Scientist: The target is a DUF3617 domain-containing protein from Nitrobacteraceae: MIQRASLIALALLCSAAPALADNVQIPIRKAGLWELTTQIAGVSKTDTPPMTIQQCTDESVDRQMNRMSSDTMKCTKQGMTKSGSSYIADSVCSVGDATVTSHSEATGDFNSAYSIKTTAKSSGGNLPPEMVTTIQAKWLSACKADQKPGDILMPGGIKMNISDLQKMKAGQPK

The starting design is a 72-residue minibinder: DSLEDFIIFLKLFAKKFAENSGDKSFYKEMFKEVKKKLKKFLPSFGYFGSDFFIQALTLFYRIIEKFKKKKK

Here is the predicted structure of the unmutated complex.
């Protein structure tokens, strides 16, 4: 009885280091056609207008995009944790004499509708002191007959596939 | 280098956008600005699945729209 009460108090002190217990990977989205609306604030004096895209995706494509994002950012990452129904990722980057701390929080349901809010704060350099990005995503349907996994549909009728990068690398002269 | 690979992908996208607009005269200048802005703001992008990719595409689209308006 008494030893358990003392261990509970010590366990509360140890729970101040959640990175050891709660490191997870972002869940893979339901396969199909997703609509994403993104807004970036803090890049200029006026907010960037929202941009809406569609993605036809599956598990393989989503894993590829997750690796691509992770591999491109060469910053100290504190790992992804889960807190209740939220997923949290933090990072610290140094660029010249500037330090950028980013905090991302993803909420909702990766089978139907989710959102991501990223707050980046910088000190020094020629960066805005704060940049806030929001992504609102919803599952629309299965991919359409003229679509395949990896398709990204941009405003203005422009369509590209993420696999086109591999073709570009294989045929691209230096 | 994953950053340079992603920039090559954006180069293809900028080329398709220039072709769709019917005027290729701004393509090189447009891509130079895209590359400059992406490298500047890269540390401020999130680290959450595809959010880096989506943020980069969003910033890129804004630059293209500015060049489209300058033409008119």
């Amino acid at each position: 009885m008494i030893q358990r009460a003392s261990l509970i108090a010590l366990a509360l002190l140890c729970s101040a280091a959640p990175a050891l217990a709660d490191n997870v990977q972002i869940p893979i989205r339901k396969a199909g056609l997703w609509e994403l609306t993104t807004q970036i604030a803090g890049v200029s004096k006026t907010d960037t207008p929202p941009m809406t895209i569609q993605q036809c995706t599956d598990e393989s494509v989503d894993r590829q995009m997750n690796r691509m994002s992770s591999d491109t950012m060469k910053c100290t990452k504190q790992g992804m944790t889960k807190s209740g129904s939220s997923y949290i990722a933090d990072s610290v980057c140094s660029v010249g004499d500037a330090t950028v701390t980013s905090h991302s929080e993803a909420t909702g349901d990766f089978n139907s509708a989710y959102s991501i809010k990223t707050t980046a704060k910088s000190s020094g350099g020629n960066l805005p002191p704060e940049m806030v990005t929001t992504i609102q995503a919803k599952w629309l349907s299965a991919c359409k007959a003229d679509q395949k996994p990896g398709d990204i549909l941009m405003p203005g009728g422009i369509k590209m596939n993420i696999s086109d990068l591999q073709k570009m690398k294989a045929g691209q002269p230096k | 280098d994953s950053l340079e690979d992603f920039i090559i992908f954006l180069k293809l996208f900028a080329k398709k956008f220039a072709e769709n607009s019917g005027d290729k005269s701004f393509y090189k200048e447009m891509f130079k600005e895209v590359k400059k802005k992406l490298k500047k703001f890269l540390p401020s992008f999130g680290y959450f699945g595809s959010d880096f990719f989506i943020q980069a595409l969003t910033l890129f689209y804004r630059i293209i729209e500015k060049f489209k308006k300058k033409k008119k």

What is the site like?

Colleague: It spans strands, helices and loops rich in methionine and isoleucine. All structures and outcomes here are computed predictions, not measurements. Mutated residues are always the binder's, and those they touch are the target's.

Scientist: What does Y47->T/R62->H do?

Colleague: Loop residue Y47 hydrogen-bonds to S70 and touches K77; R62, in helix 3, hydrogen-bonds to T48. Predicted binding is about unchanged, so the start remains the baseline. T47 makes little contact, while H62 touches T48 and bonds to P49's backbone, possibly compensating.

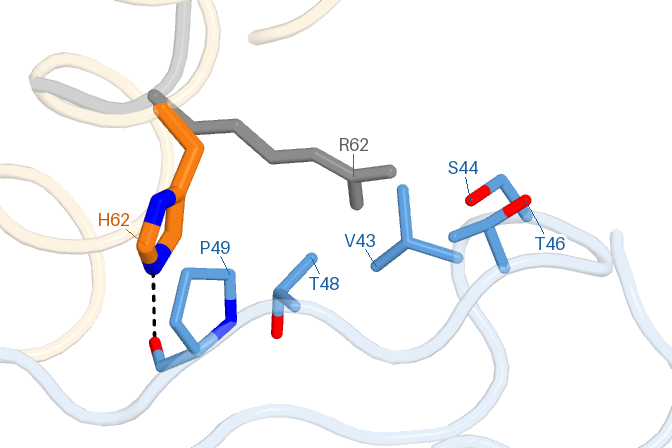
R62->H near target T48 and P49, with the old side chain gray, the new orange and target residues blue. Throughout, dashed lines are the polar contacts of just the one model drawn; only those that persist from model to model count as bonds in the text.

Scientist: And K40->N/F52->S?

Colleague: K40, in helix 2, bonds to N126's backbone and touches L127; F52, in helix 3, lies against S69, T72 and M73. The pair ranks about the same and is not kept. N40 retains L127 and S52 grazes S69, suggesting neither original side chain is essential.

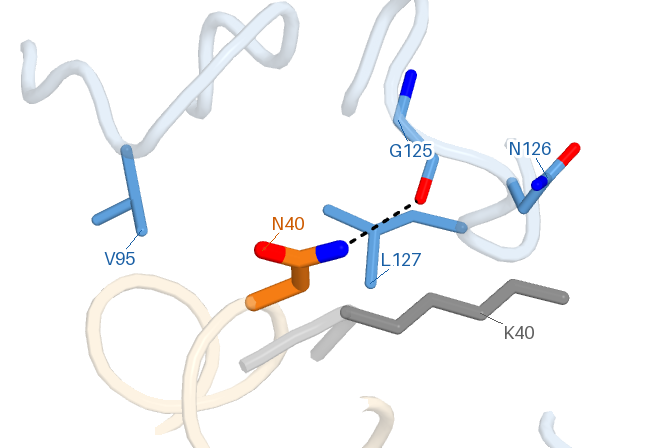
K40->N beside target N126 and L127.

Scientist: What about F48->D/D51->N/Y61->F?

Colleague: Loop residue F48 nestles among M80, Y87, A106 and I116. In helix 3, D51 touches I116 and I135, and Y61 meets M51, M154 and P155. This ranks worse and is dropped. N51 and F61 keep those partners, but D48 loses most contact. Putting charge into a hydrophobic pocket is the likeliest cost.

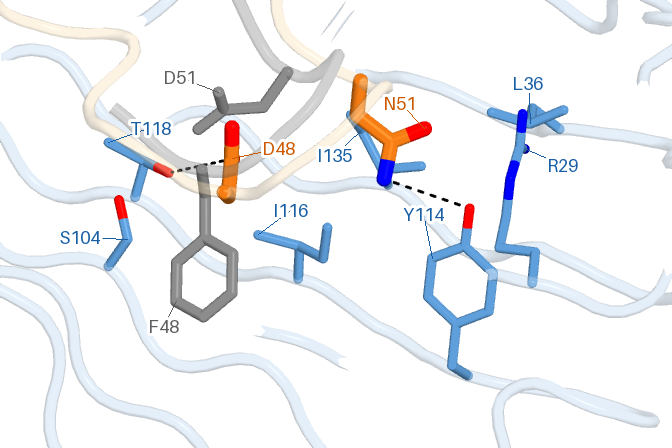
F48->D/D51->N near target S104, I116 and I135.

Scientist: How does P43->T/F45->H fare?

Colleague: P43, in helix 2, rests on C93, V95 and V100; loop residue F45 touches M131. Predicted affinity is lower, so the baseline stays. T43 keeps only V95 and H45 shifts to T118, probably weakening nonpolar packing.

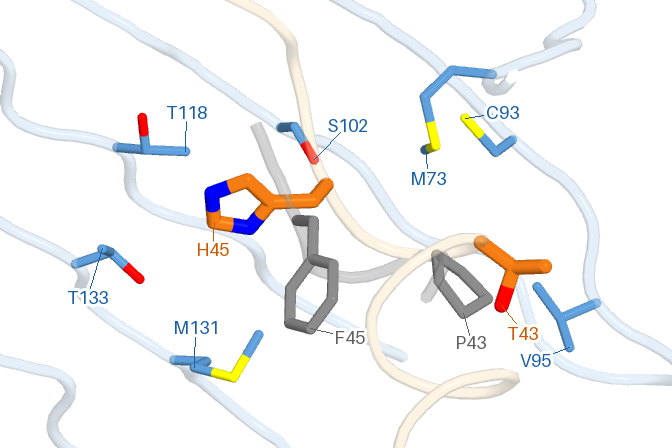
P43->T/F45->H near target V95, T118 and M131.

Scientist: And N20->D/L57->R?

Colleague: N20, in helix 1, skims G156 and I158; L57, in helix 3, contacts I152. The variant is inferior by the score and discarded. It cannot be placed reliably, so contacts offer no explanation, though arginine may suit that hydrophobic spot poorly.

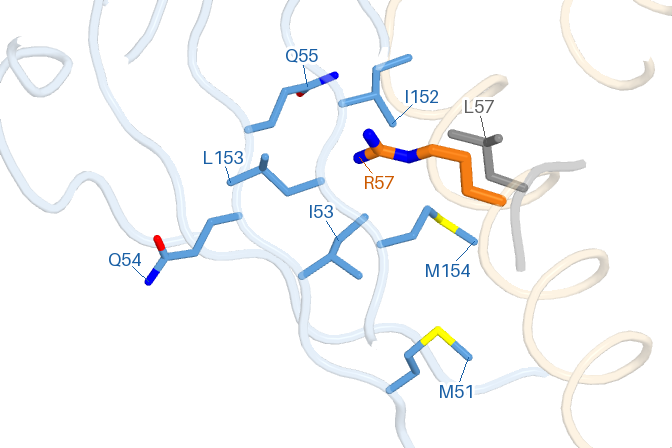
L57->R with target I53, I152 and M154.

Scientist: What happens with D51->E/K70->E?

Colleague: D51 sits against I116 and I135; K70, late in helix 3, has no lasting contact. Predicted binding is improved, and this becomes the baseline. E51 keeps both isoleucines and adds a hydrogen bond to T118, while E70 stays free. Glutamate's extra carbon plausibly brings that hydroxyl within reach, though neither mutation is tested alone.

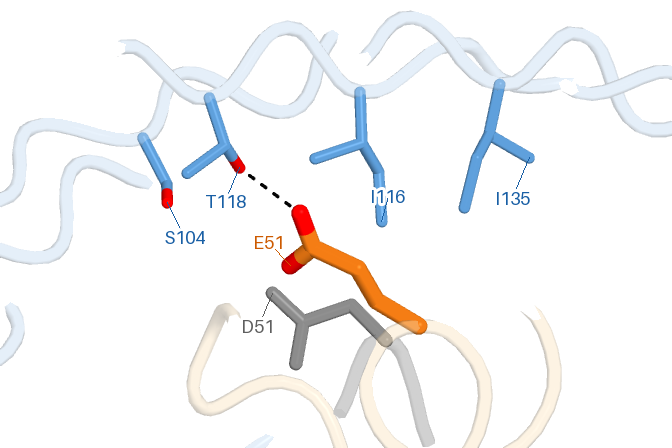
D51->E among target S104, I116, T118 and I135.

Scientist: And the round with F9->L/N20->I/F52->K?

Colleague: In this baseline's helix 1, F9 touches M160, and N20 touches I158 and bonds to G156's backbone. F52 still covers S69, T72 and M73. The design ranks better, and all three carry forward. L9 brushes M68, I162 and L165, I20 brushes I158, and K52 touches T72 while its backbone bonds to S69. Binder F6 gains M68 and binder F13 gains I152, so helix 1 may settle more favorably.

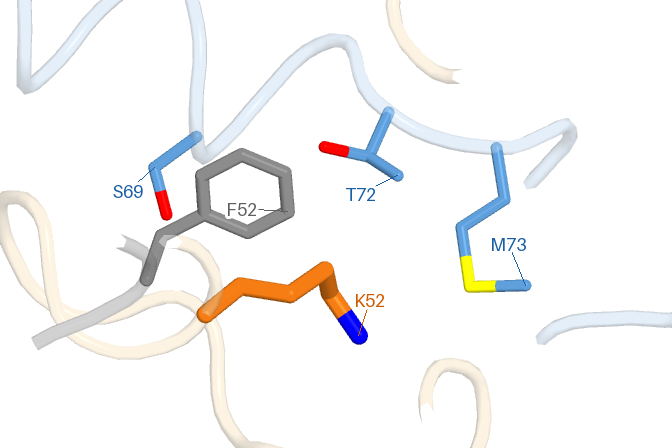
F52->K beside target S69, T72 and M73.

Scientist: What of F41->Y/I54->T?

Colleague: F41, in helix 2, contacts V43, P128 and M131; I54, in helix 3, meets L36, I53 and I135. By the model this is less likely to bind, so the baseline holds. Y41 adds a bond to V43's backbone, but T54 keeps only I53. The lost hydrophobic packing probably outweighs the new bond.

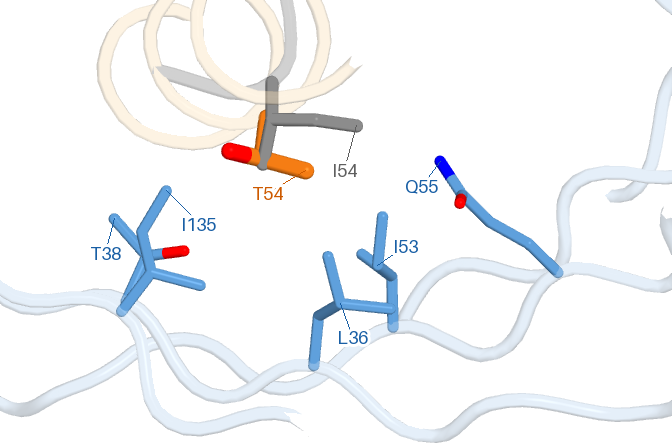
I54->T near target L36, I53 and I135.

Scientist: How about S44->L/Q55->E?

Colleague: S44, ending helix 2, touches M131; Q55, in helix 3, touches T133 and bonds to T134's backbone. Predicted binding is reduced, and neither is kept. L44 adds V100, A120 and P128, while E55 touches I40 and bonds to T133 instead. Crowding by leucine or charge beside I40 could be responsible.

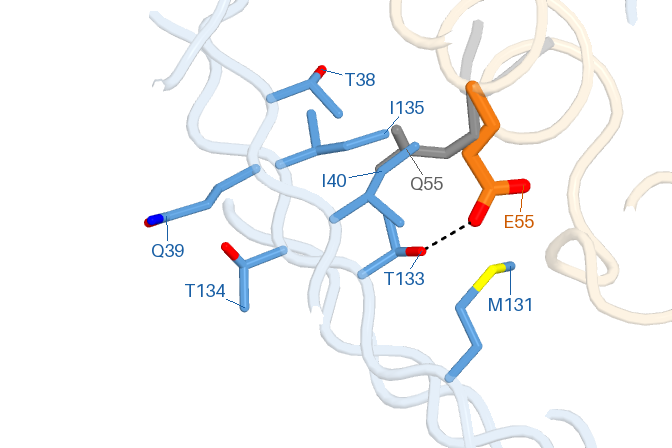
Q55->E near target I40, T133 and T134.

Scientist: And I8->L/S44->L?

Colleague: I8, in helix 1, lies on L165 and M168, and S44 on M131. The pair ranks worse and is dropped. L8 trades M168 for Q172. L44 again gains partners, but binder F41 and F45 lose some. Both rounds cast suspicion on L44 without isolating it.

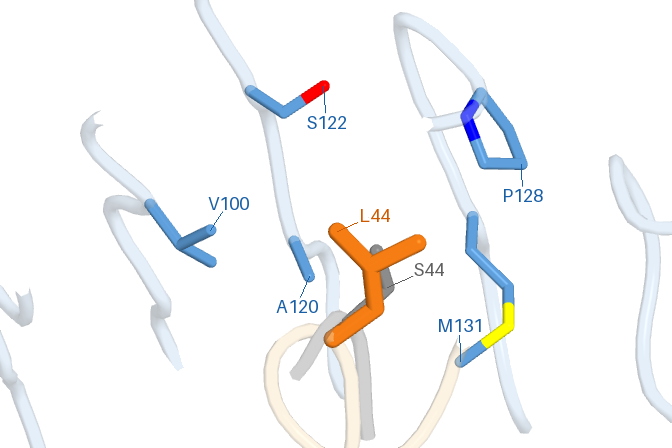
S44->L among target V100, A120, P128 and M131.

Scientist: What does L12->M/Y47->Q/F60->N do?

Colleague: L12, in helix 1, contacts M160, D164 and M168. Y47 now bonds to the G79 and D90 backbones, and F60, in helix 3, touches M154. Predicted affinity is lower, leaving the baseline in place. M12 adds L165, Q47 bonds to Q78 instead, and N60 loses contact. Since replacing Y47 is tolerated earlier, losing F60 seems the likelier cause.

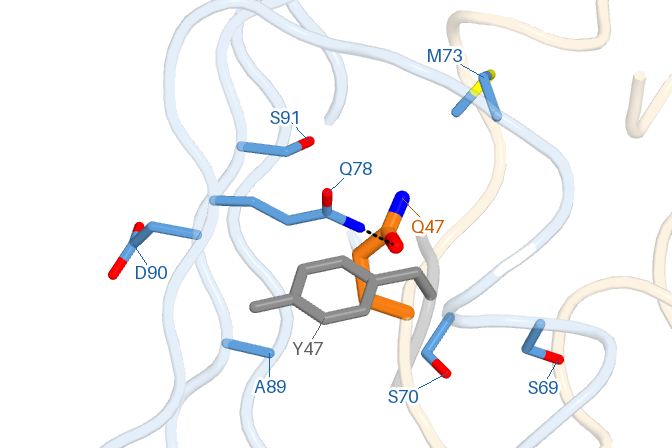
Y47->Q near target Q78, D90 and S91.

Scientist: And F6->S/G46->H?

Colleague: F6, in helix 1, leans on M68, S69 and T72; loop residue G46 just reaches S104 and T118. This ranks far worse and is discarded. Neither replacement holds a contact. Serine may remove an anchor, and histidine may distort a turn that needs glycine's flexibility.

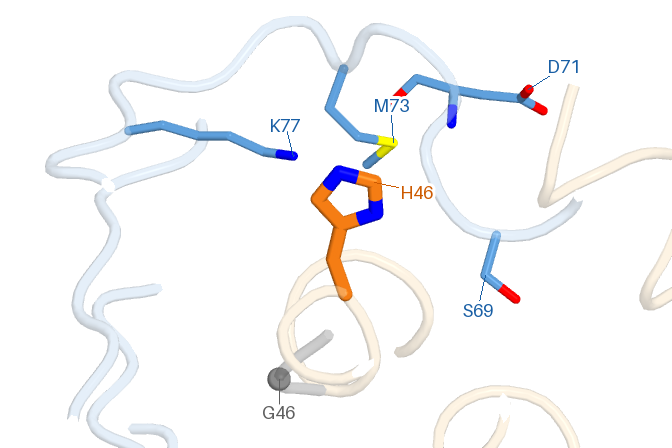
G46->H near target S69, M73 and K77, with the old binder laid onto the new pose.

Scientist: What about R62->N/K72->Q?

Colleague: R62 now bonds to the P49 and P50 backbones; terminal K72 has no stable partner. The variant is superior by the score and becomes the baseline. N62 simply touches T48, and Q72 stays free. Those contacts do not explain the gain, though binder K40 and F41 both pick up L127.

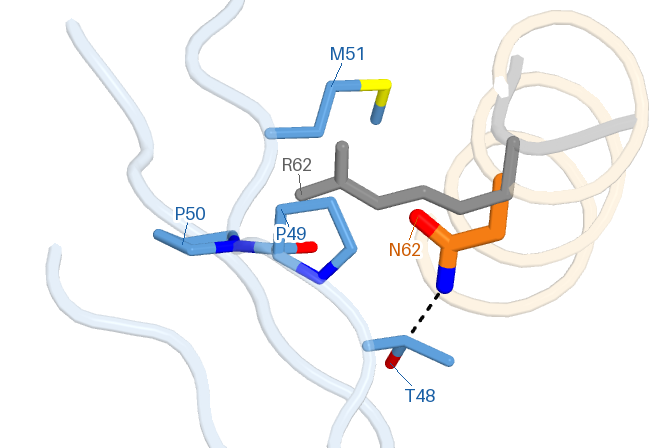
R62->N beside target T48, P49 and P50.

Scientist: How does L3->H/F17->L fare?

Colleague: In helix 1, L3 grazes T72 and F17 rests on I158. Predicted binding is reduced, so neither carries forward. Both replacements keep those contacts, but binder L9 loses L165 and binder I20 loses I158, perhaps reflecting a shifted helix.

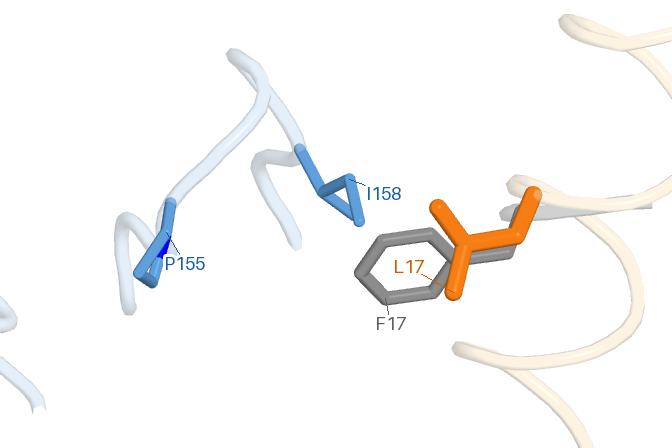
F17->L near target P155 and I158.

Scientist: And S2->T/L3->Y?

Colleague: S2, early in helix 1, touches T72, which L3 only skims. Predicted affinity is about level, and the baseline stands. T2 bonds to M68's backbone and Y3 finds no steady partner, suggesting this tip tolerates some change.

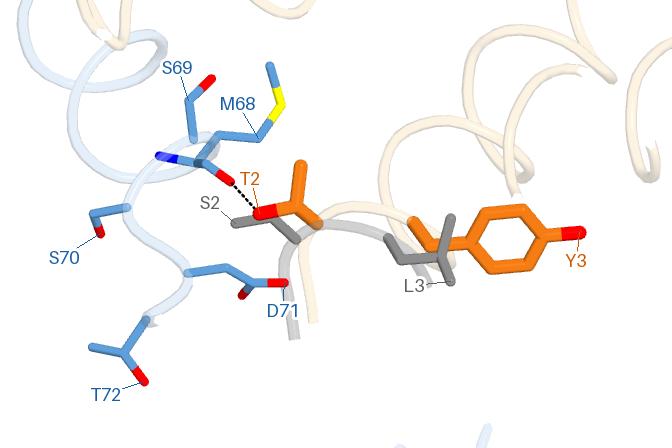
S2->T/L3->Y near target M68 and T72.

Scientist: Which design is best overall?

Colleague: The one carrying F9->L/N20->I/D51->E/F52->K/R62->N/K70->E/K72->Q, which ranks far better than the start and has a confidently predicted interface: DSLEDFIILLKLFAKKFAEISGDKSFYKEMFKEVKKKLKKFLPSFGYFGSEKFIQALTLFYNIIEKFKKEKQ

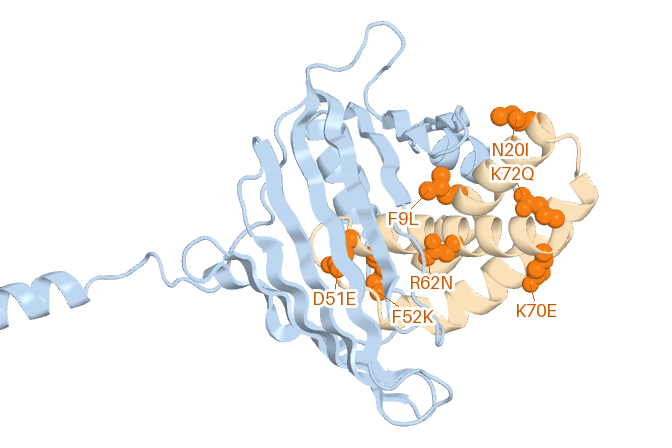
The final complex, with the target pale blue, the binder pale orange and changed side chains as orange spheres.

Scientist: So what does this target want?

Colleague: The predictions favor broad hydrophobic coverage. In binder helix 1, F6 covers target M68, while L9, L12, F13 and F17 line the patch around target I158, M160 and L165. The binder's loop suits a flexible G46 and aromatic F45 and F48, the latter against target M80, Y87 and I116. In helix 3, nonpolar I54, L57 and F60 are favored, alongside a glutamate at 51 that hydrogen-bonds to target S104 and T118. Binder positions 52 and 62 accept varied polar residues.

The predictions disfavor charge at binder 48 or 57, polar replacements at 6, 43, 45, 54 or 60, and bulk at 44 or 46. Because every round combines mutations, each of these preferences remains an inference.